# Side-chain changes in a nanobody against an RNA polymerase sigma subunit

A tryptophan lays its broad ring among leucines, glutamines and acidic residues on a helical face of the target, an RNA polymerase sigma subunit from Eubacteriales. The binder is a nanobody, whose loops CDR1, CDR2 and CDR3 extend from a supporting framework. All structures and outcomes here are computed predictions, so real binding may differ.

Target sequence: MDARTFQTEALKIEKLLYHISYAMLRNESDCEDAVQEALLRAWQKRGTLRDMAAFRSWLCRIVANTCTELLRRKQRTTLTDIPEEMPAPQSDAIDHMAVMDALAELTPQMRACMTLHYLDGWRVPEIAQMLDIPEGTVKTRLMHARKRMETLLREVET

Starting nanobody: QLQLVESGGGLVQPGGSLRLSCEASGFKFSKNARYWYRQAPGKQRELVAFIFAPGGTGYADSVKGRFTISRDNAKNTVYLQMNSLRPEDTAIYYCAKYSFSGGSFSMYWGKGTPVTVSS

Folding the sequences together gives this model.
């Protein structure tokens, strides 16, 4: 794969790279760092891609892995490692901010699946291809994420 | 405010050399990849070269072996050394980078520097 093809194909999916990185990192500066590092890694490993039909899922996987490494490097307390209780919201009306706060309680992997499926409208098989994981794993992550979200949002009941 | 300013373009004879510079301001990320594109009259803008901070580089096949991209992170500047220039290298050369702002992801372009290769 030559440089022109690599850059052209990466540009075609730049929105997807943003959506994955932001779902995991929640910080635009970190997203820029992660995507730039992921693009470098993908360029260095371009000889491992056997079929251009897989370019999208291959690059998305490198981005997701790079985001995971960035989170570990910053040594942030994340919801993936130690579940923490969130304060219950004080109202029955759930607004966009309350949903986004609950999403932050999910693991980065669950948050990516939830964001791609419910916010961006991608189907389970498409998410599986983008993240290079089994469809069963996507379904399991969505199921656990939904249950966790329901628990977090139910805590607003007095 | 982010700005990319290209310089070093001009008129040169076939076989000659030019060195383009792209100085960035308004941000401090030394690890940002930088890209050189060019656009000849009547043609689409095409990739010429790119460079990552740790020295990962890529070149279009048409310029491989003749052009060299490099960077000076202390000056936030990227260079394109163009050797063995040909008439088909005549174009406006643009510096670019990815920009993340306001929930938007896109290529940010400089204004370009013209390069003319002719006898």
């Amino acid at each position: 794969m030559d440089a022109r093809t690599f850059q052209t194909e990466a540009l075609k999916i730049e929105k997807l790279l943003y959506h994955i990185s932001y779902a995991m990192l929640r910080n635009e500066s970190d997203c820029e760092d992660a995507v730039q590092e992921a693009l470098l890694r993908a360029w260095q490993k371009r000889g491992t891609l056997r079929d251009m039909a897989a370019f999208r899922s291959w690059l998305c996987r490198i981005v997701a892995n790079t985001c995971t490494e960035l989170l570990r490097r910053k040594q942030r307390t994340t919801l993936t490692d130690i579940p923490e209780e969130m304060p219950a919201p004080q109202s029955d009306a759930i607004d966009h901010m309350a949903v986004m706060d609950a999403l932050a309680e999910l693991t980065p992997q669950m948050r990516a699946c939830m964001t791609l499926h419910y916010l961006d409208g991608w189907r389970v098989p498409e998410i599986a291809q983008m993240l290079d994981i089994p469809e069963g794993t996507v379904k399991t992550r969505l199921m656990h994420a939904r249950k966790r979200m329901e628990t977090l949002l139910r805590e607003v009941e007095t | 405010q982010l700005q990319l300013v290209e310089s070093g373009g001009g008129l040169v004879q076939p076989g000659g050399s030019l060195r383009l510079s792209c100085e960035a301001s308004g941000f401090k990320f030394s690890k940002n990849a930088r890209y050189w594109y060019r656009q000849a009259p009547g043609k689409q803008r095409e990739l010429v070269a790119f460079i990552f901070a740790p020295g990962g580089t890529g070149y279009a096949d048409s310029v491989k072996g003749r052009f060299t991209i490099s960077r000076d992170n202390a000056k936030n500047t990227v260079y394109l050394q163009m050797n063995s220039l040909r008439p088909e290298d005549t174009a406006i050369y643009y510096c670019a980078k990815y920009s993340f702002s306001g929930g938007s992801f896109s290529m940010y372009w400089g204004k370009g520097t013209p390069v003319t290769v002719s006898s």

Residues are numbered sequentially along each chain, not by an antibody scheme. Each round makes one change to the current lead, the best design so far.

## Round 1: Gly58→Glu

Problem: What happens when the binder's CDR2 takes an acidic side chain through Gly58→Glu?

Solution: The variant is expected to be a much weaker binder. Gly58 only grazes the target's Ala3 and Trp43, and with glutamate no reliable bound arrangement emerges. There may be too little room for a side chain here. The starting design remains the current lead.

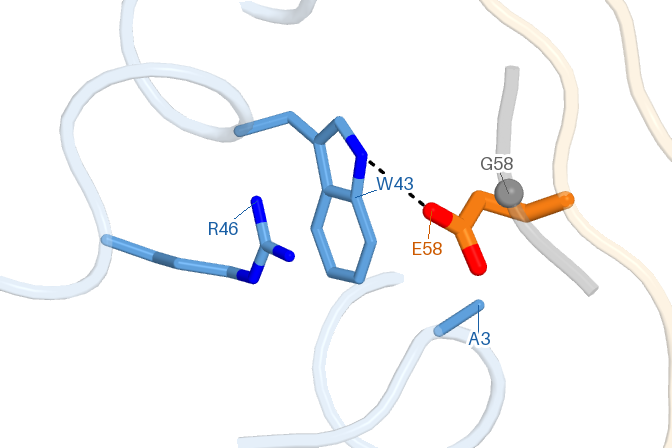
Gly58→Glu near target Ala3, Trp43 and Arg46, with the old residue in gray, the new one in orange and the target's residues in blue. Here and below, any dashes link polar atoms that lie close in one sampled model; a bond that most other predictions lack is treated as absent in the text.

## Round 2: Phe105→Leu

Problem: How does the binder fare when Phe105→Leu trades a CDR3 ring for a smaller, branched side chain?

Solution: This change is expected to help greatly. Leucine rests against the target's Glu14 and Tyr18, just as phenylalanine does. Elsewhere, binder Lys31 gains a salt bridge to target Asp33, and the backbone of binder Leu47 gains a hydrogen bond to target Arg4. The smaller hydrophobic group may let the whole nanobody settle more comfortably. Leu105 is carried forward.

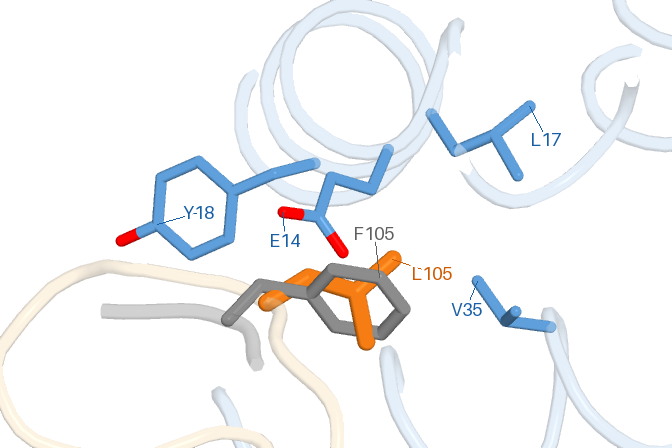
Phe105→Leu beside target Glu14, Leu17, Tyr18 and Val35.

## Round 3: Phe50→Ile

Problem: What does a similar swap, Phe50→Ile, do in the binder's CDR2?

Solution: It is expected to hurt badly. Phe50 lies against the target's Ala3 and Trp43, whereas the isoleucine variant cannot be placed on the target with confidence. Isoleucine is also hydrophobic, so the ring's reach and flat face probably matter beside the tryptophan. The current lead keeps Phe50.

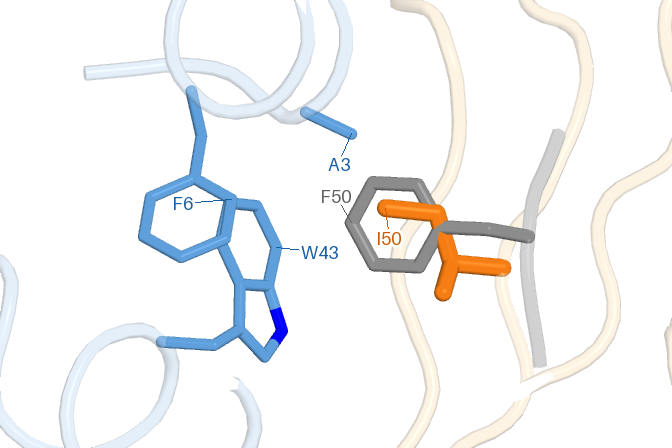
Phe50→Ile with target Ala3, Phe6 and Trp43.

## Round 4: Met107→Asn

Problem: What follows from Met107→Asn, which puts a shorter, polar side chain in the binder's CDR3?

Solution: A much weaker binder is expected. Methionine sits against target Leu11, but asparagine finds no lasting partner. Binder Tyr98 also loses its hold on target Gln7 and Leu39, and binder Phe100 comes away from target Glu32. New contacts from binder Lys31 to target Ser29 and binder Ala53 to target Gln36 do not compensate. Met107 stays, and its nonpolar contact may steady the surrounding loop.

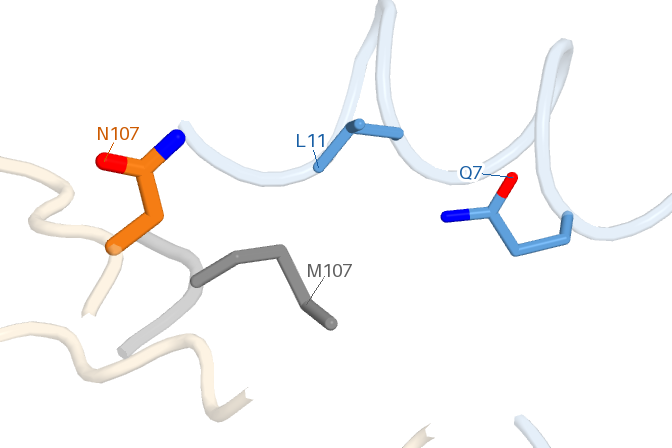
Met107→Asn next to target Gln7 and Leu11.

## Round 5: Tyr98→Ser

Problem: Tyr98→Ser keeps a hydroxyl in the binder's CDR3 and removes the ring, so what is the effect?

Solution: The change is expected to hurt a great deal. Tyrosine hydrogen-bonds to the target's Gln7 and covers its Leu11 and Leu39. Serine instead bonds to target Glu14, while binder Lys31 gains packing against target Asp33. The likely cost is the lost cover over the leucines, which so small a residue cannot supply. Tyr98 is retained.

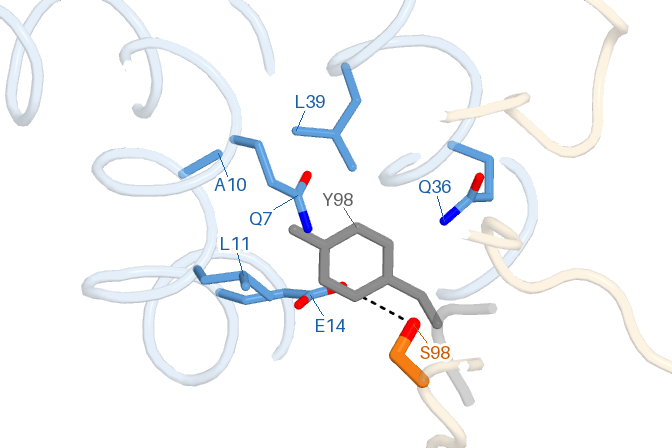
Tyr98→Ser among target Gln7, Leu11, Glu14 and Leu39.

## Round 6: Gly56→Asp

Problem: How does the binder respond to a short acidic side chain in CDR2, introduced by Gly56→Asp?

Solution: This variant is expected to be a stronger binder. Glycine hardly reaches target Leu40, while aspartate leans on it and hydrogen-bonds to target Gln44. The side chain seems to fill unused space, with its carboxylate well suited to a glutamine amide. Asp56 joins Leu105 in the current lead.

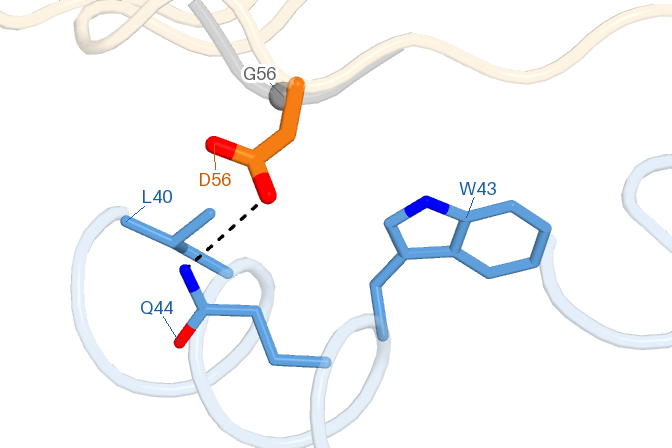
Gly56→Asp beside target Leu40, Trp43 and Gln44.

## Round 7: Gly58→Tyr

Problem: What if the binder's CDR2 receives an aromatic ring through Gly58→Tyr?

Solution: Tyrosine is expected to hurt severely. Glycine's light touch on target Ala3 and Trp43 gives way to a complex with no dependable placement. Since glutamate and tyrosine both fare poorly despite their different chemistry, the position probably needs glycine's small size or backbone freedom. Gly58 stays.

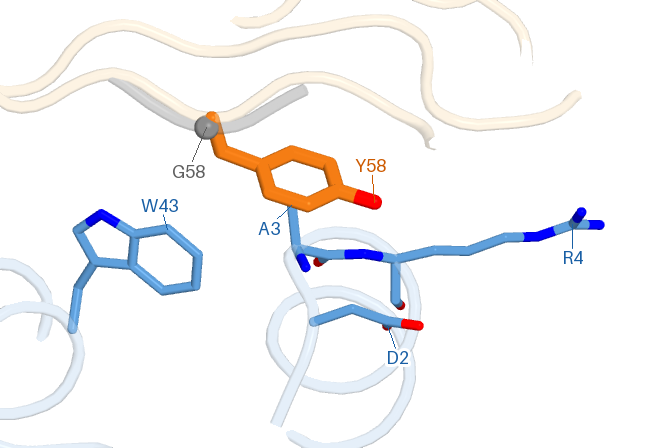
Gly58→Tyr, laid onto the earlier design's pose, with target Asp2, Ala3, Arg4 and Trp43.

## Round 8: Asp56→Glu

Problem: Does it matter if Asp56→Glu lengthens the binder's CDR2 acid by one carbon?

Solution: Predicted binding is about the same. Glutamate keeps the contact with target Leu40 and exchanges the hydrogen bond to Gln44 for packing against Trp43. Binder Asn32 also gains a hydrogen bond to target Glu32. Both acids reach Leu40, which may count for more than the particular bond to Gln44. The current lead keeps Asp56.

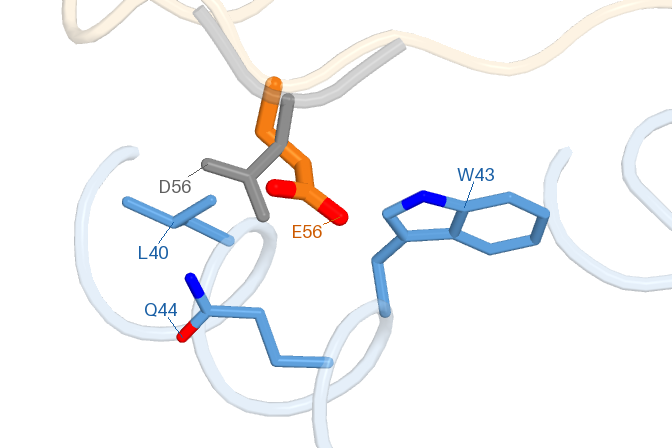
Asp56→Glu with target Leu40, Trp43 and Gln44.

## Round 9: Lys31→Tyr

Problem: What comes of Lys31→Tyr, which replaces a positive charge in the binder's CDR1 with a ring?

Solution: The result is expected to be a weaker binder. Lysine forms a salt bridge with target Asp33, whereas tyrosine merely brushes target Gln36. This stretch of the target is acidic, so a positive side chain plausibly suits it better than a neutral one. Lys31 remains.

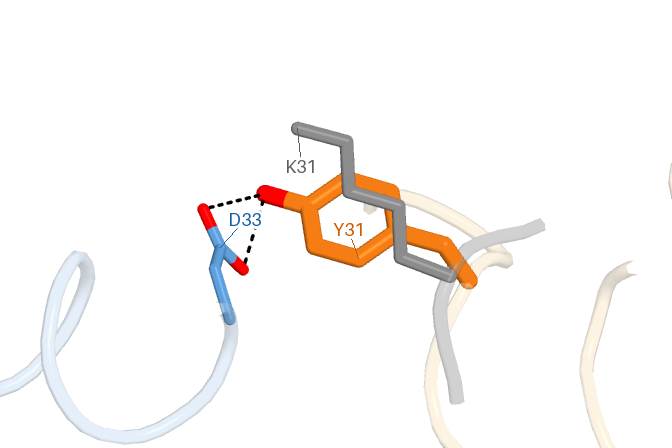
Lys31→Tyr near target Asp33.

## Round 10: Gly103→Trp

Problem: How does Gly103→Trp, a jump from the smallest residue to the largest, play out in the binder's CDR3?

Solution: It is expected neither to help nor to hurt appreciably. Glycine's backbone hydrogen-bonds to target Glu28, while tryptophan instead lies against target Tyr18, Met86 and Pro87. Binder Asn32 picks up a hydrogen bond to target Glu32. The added contacts may simply offset the lost backbone bond. The current lead retains Gly103.

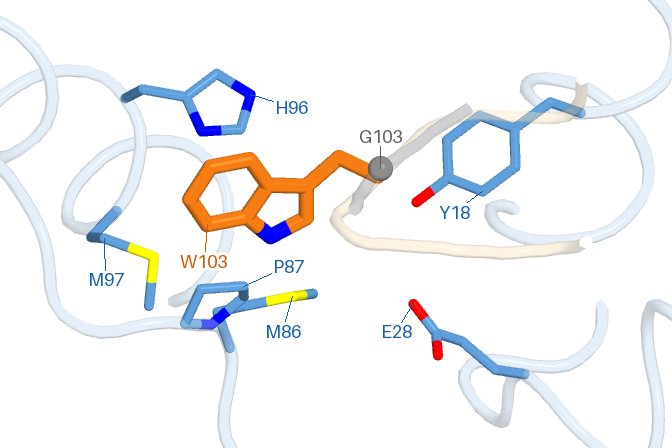
Gly103→Trp with target Tyr18, Glu28, Met86 and Pro87.

## Round 11: Tyr98→Trp

Problem: What does a larger ring system do in the binder's CDR3, as in Tyr98→Trp?

Solution: An about equally strong binder is expected. Tryptophan gives up the hydrogen bond to target Gln7 but still covers Leu11 and Leu39, and it extends to Ala10 and Glu14. The bond between binder Asn32 and target Glu32 appears here too. Taken with the serine result, this suggests that aromatic cover over the leucines is the main requirement. Tyr98 stays in place.

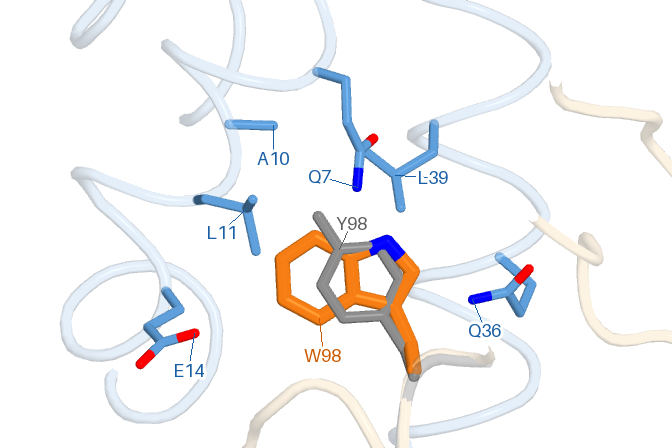
Tyr98→Trp among target Gln7, Ala10, Leu11, Glu14 and Leu39.

## Round 12: Tyr59→Met

Problem: What is the effect of Tyr59→Met, which swaps a ring in the binder's CDR2 for a flexible chain?

Solution: Expected binding is essentially unchanged. Either residue only skims target Ala3, which may explain the tolerance. Binder Leu47 and Ala60 gain packing against target Arg4, but binder Arg38 also comes near that arginine, and the like charges could cancel any benefit. Tyr59 is kept.

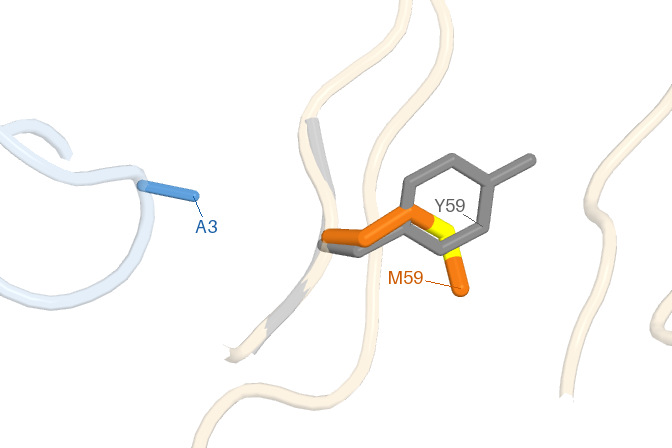
Tyr59→Met beside target Ala3.

## Round 13: Phe100→His

Problem: How does the binder do with a smaller, more polar CDR3 ring after Phe100→His?

Solution: The swap is expected to hurt. Phenylalanine nestles among the target's Tyr18, Cys31, Glu32 and Val35. Histidine keeps Tyr18 but leaves the others, touching and hydrogen-bonding to target Glu28, which loses its bond to binder Gly103. Binder Leu105 shifts from target Glu14 to Val35, and binder Asn32 bonds to target Glu32. A nonpolar ring appears to fill this hollow better, and Phe100 stays.

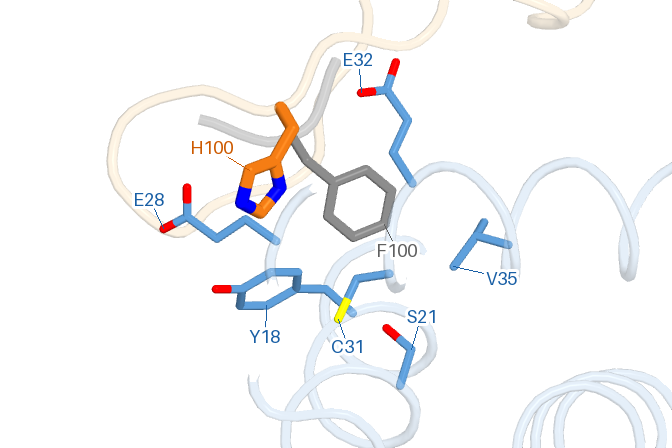
Phe100→His with target Tyr18, Glu28, Cys31, Glu32 and Val35.

## Round 14: Phe52→Tyr

Problem: What happens when Phe52→Tyr adds a hydroxyl to a ring in the binder's CDR2?

Solution: A weaker binder is expected. Both rings contact target Leu39, Leu40 and Trp43, so their own contacts do not explain the difference. Elsewhere, binder Pro54 leaves target Leu40 and binder Tyr98 loses its bond to target Gln7, although binder Asp56 and Phe100 gain packing against target Gln44 and Glu28, respectively. The hydroxyl may nudge the interface out of its preferred fit. The current lead keeps Phe52.

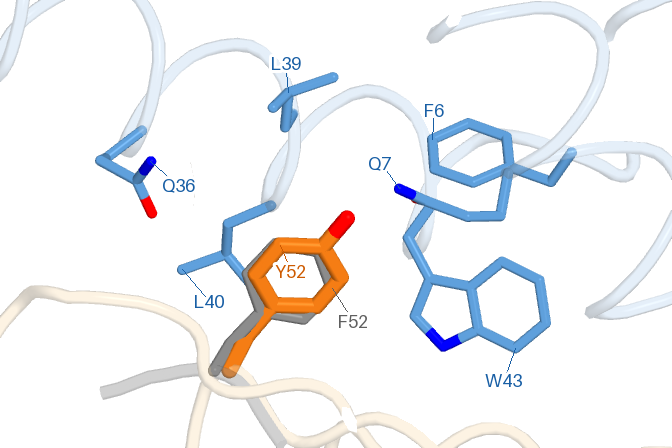
Phe52→Tyr near target Gln7, Leu39, Leu40 and Trp43.

## Round 15: Phe52→Leu

Problem: What if the same binder position stays hydrophobic without a ring, through Phe52→Leu?

Solution: This is expected to be a far weaker binder. Phenylalanine spans target Leu39, Leu40 and Trp43, while the leucine variant has no trustworthy modelled position. Together with the tyrosine result, this points to a need for a side chain that is both aromatic and nonpolar. Phe52 is retained.

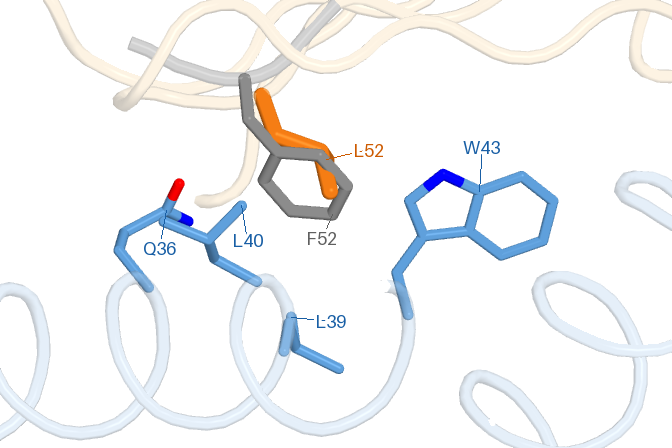
Phe52→Leu, laid onto the earlier design's pose, with target Gln36, Leu39, Leu40 and Trp43.

## The resulting design: Gly56→Asp and Phe105→Leu

The best design overall carries Gly56→Asp and Phe105→Leu. It is expected to be a much stronger binder than the starting nanobody, though its interface is predicted with only moderate confidence.

Final sequence: QLQLVESGGGLVQPGGSLRLSCEASGFKFSKNARYWYRQAPGKQRELVAFIFAPGDTGYADSVKGRFTISRDNAKNTVYLQMNSLRPEDTAIYYCAKYSFSGGSLSMYWGKGTPVTVSS

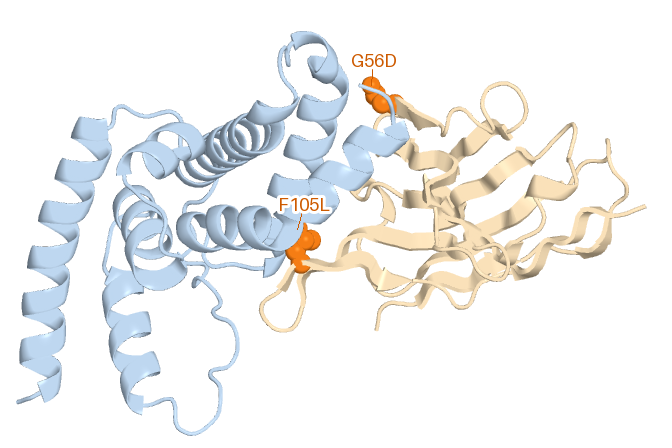
The whole final complex, with the target in pale blue, the binder in pale orange and the changed side chains, Asp56 and Leu105, as orange spheres.

## What this target wants from a binder

The predictions favor well-fitted hydrophobic cover over the target's helices. Binder Phe50 and Phe52 meet target Trp43, and binder Phe100 sits by target Cys31 and Val35. A large aromatic at binder position 98, tyrosine or tryptophan, spans target Leu11 and Leu39, supported by binder Met107. At binder position 105, leucine is strongly preferred to phenylalanine.

Around that core, the predictions favor lysine at binder position 31, opposite target Asp33, and aspartate or glutamate at position 56, reaching target Leu40. Binder positions 59 and 103 tolerate the replacements tried, with no clear gain.

The changes to avoid in the binder, by these predictions, are adding bulk at Gly58, removing the rings at positions 50, 52 or 98, giving up the charge at 31, and placing more polar side chains at 52, 100 or 107.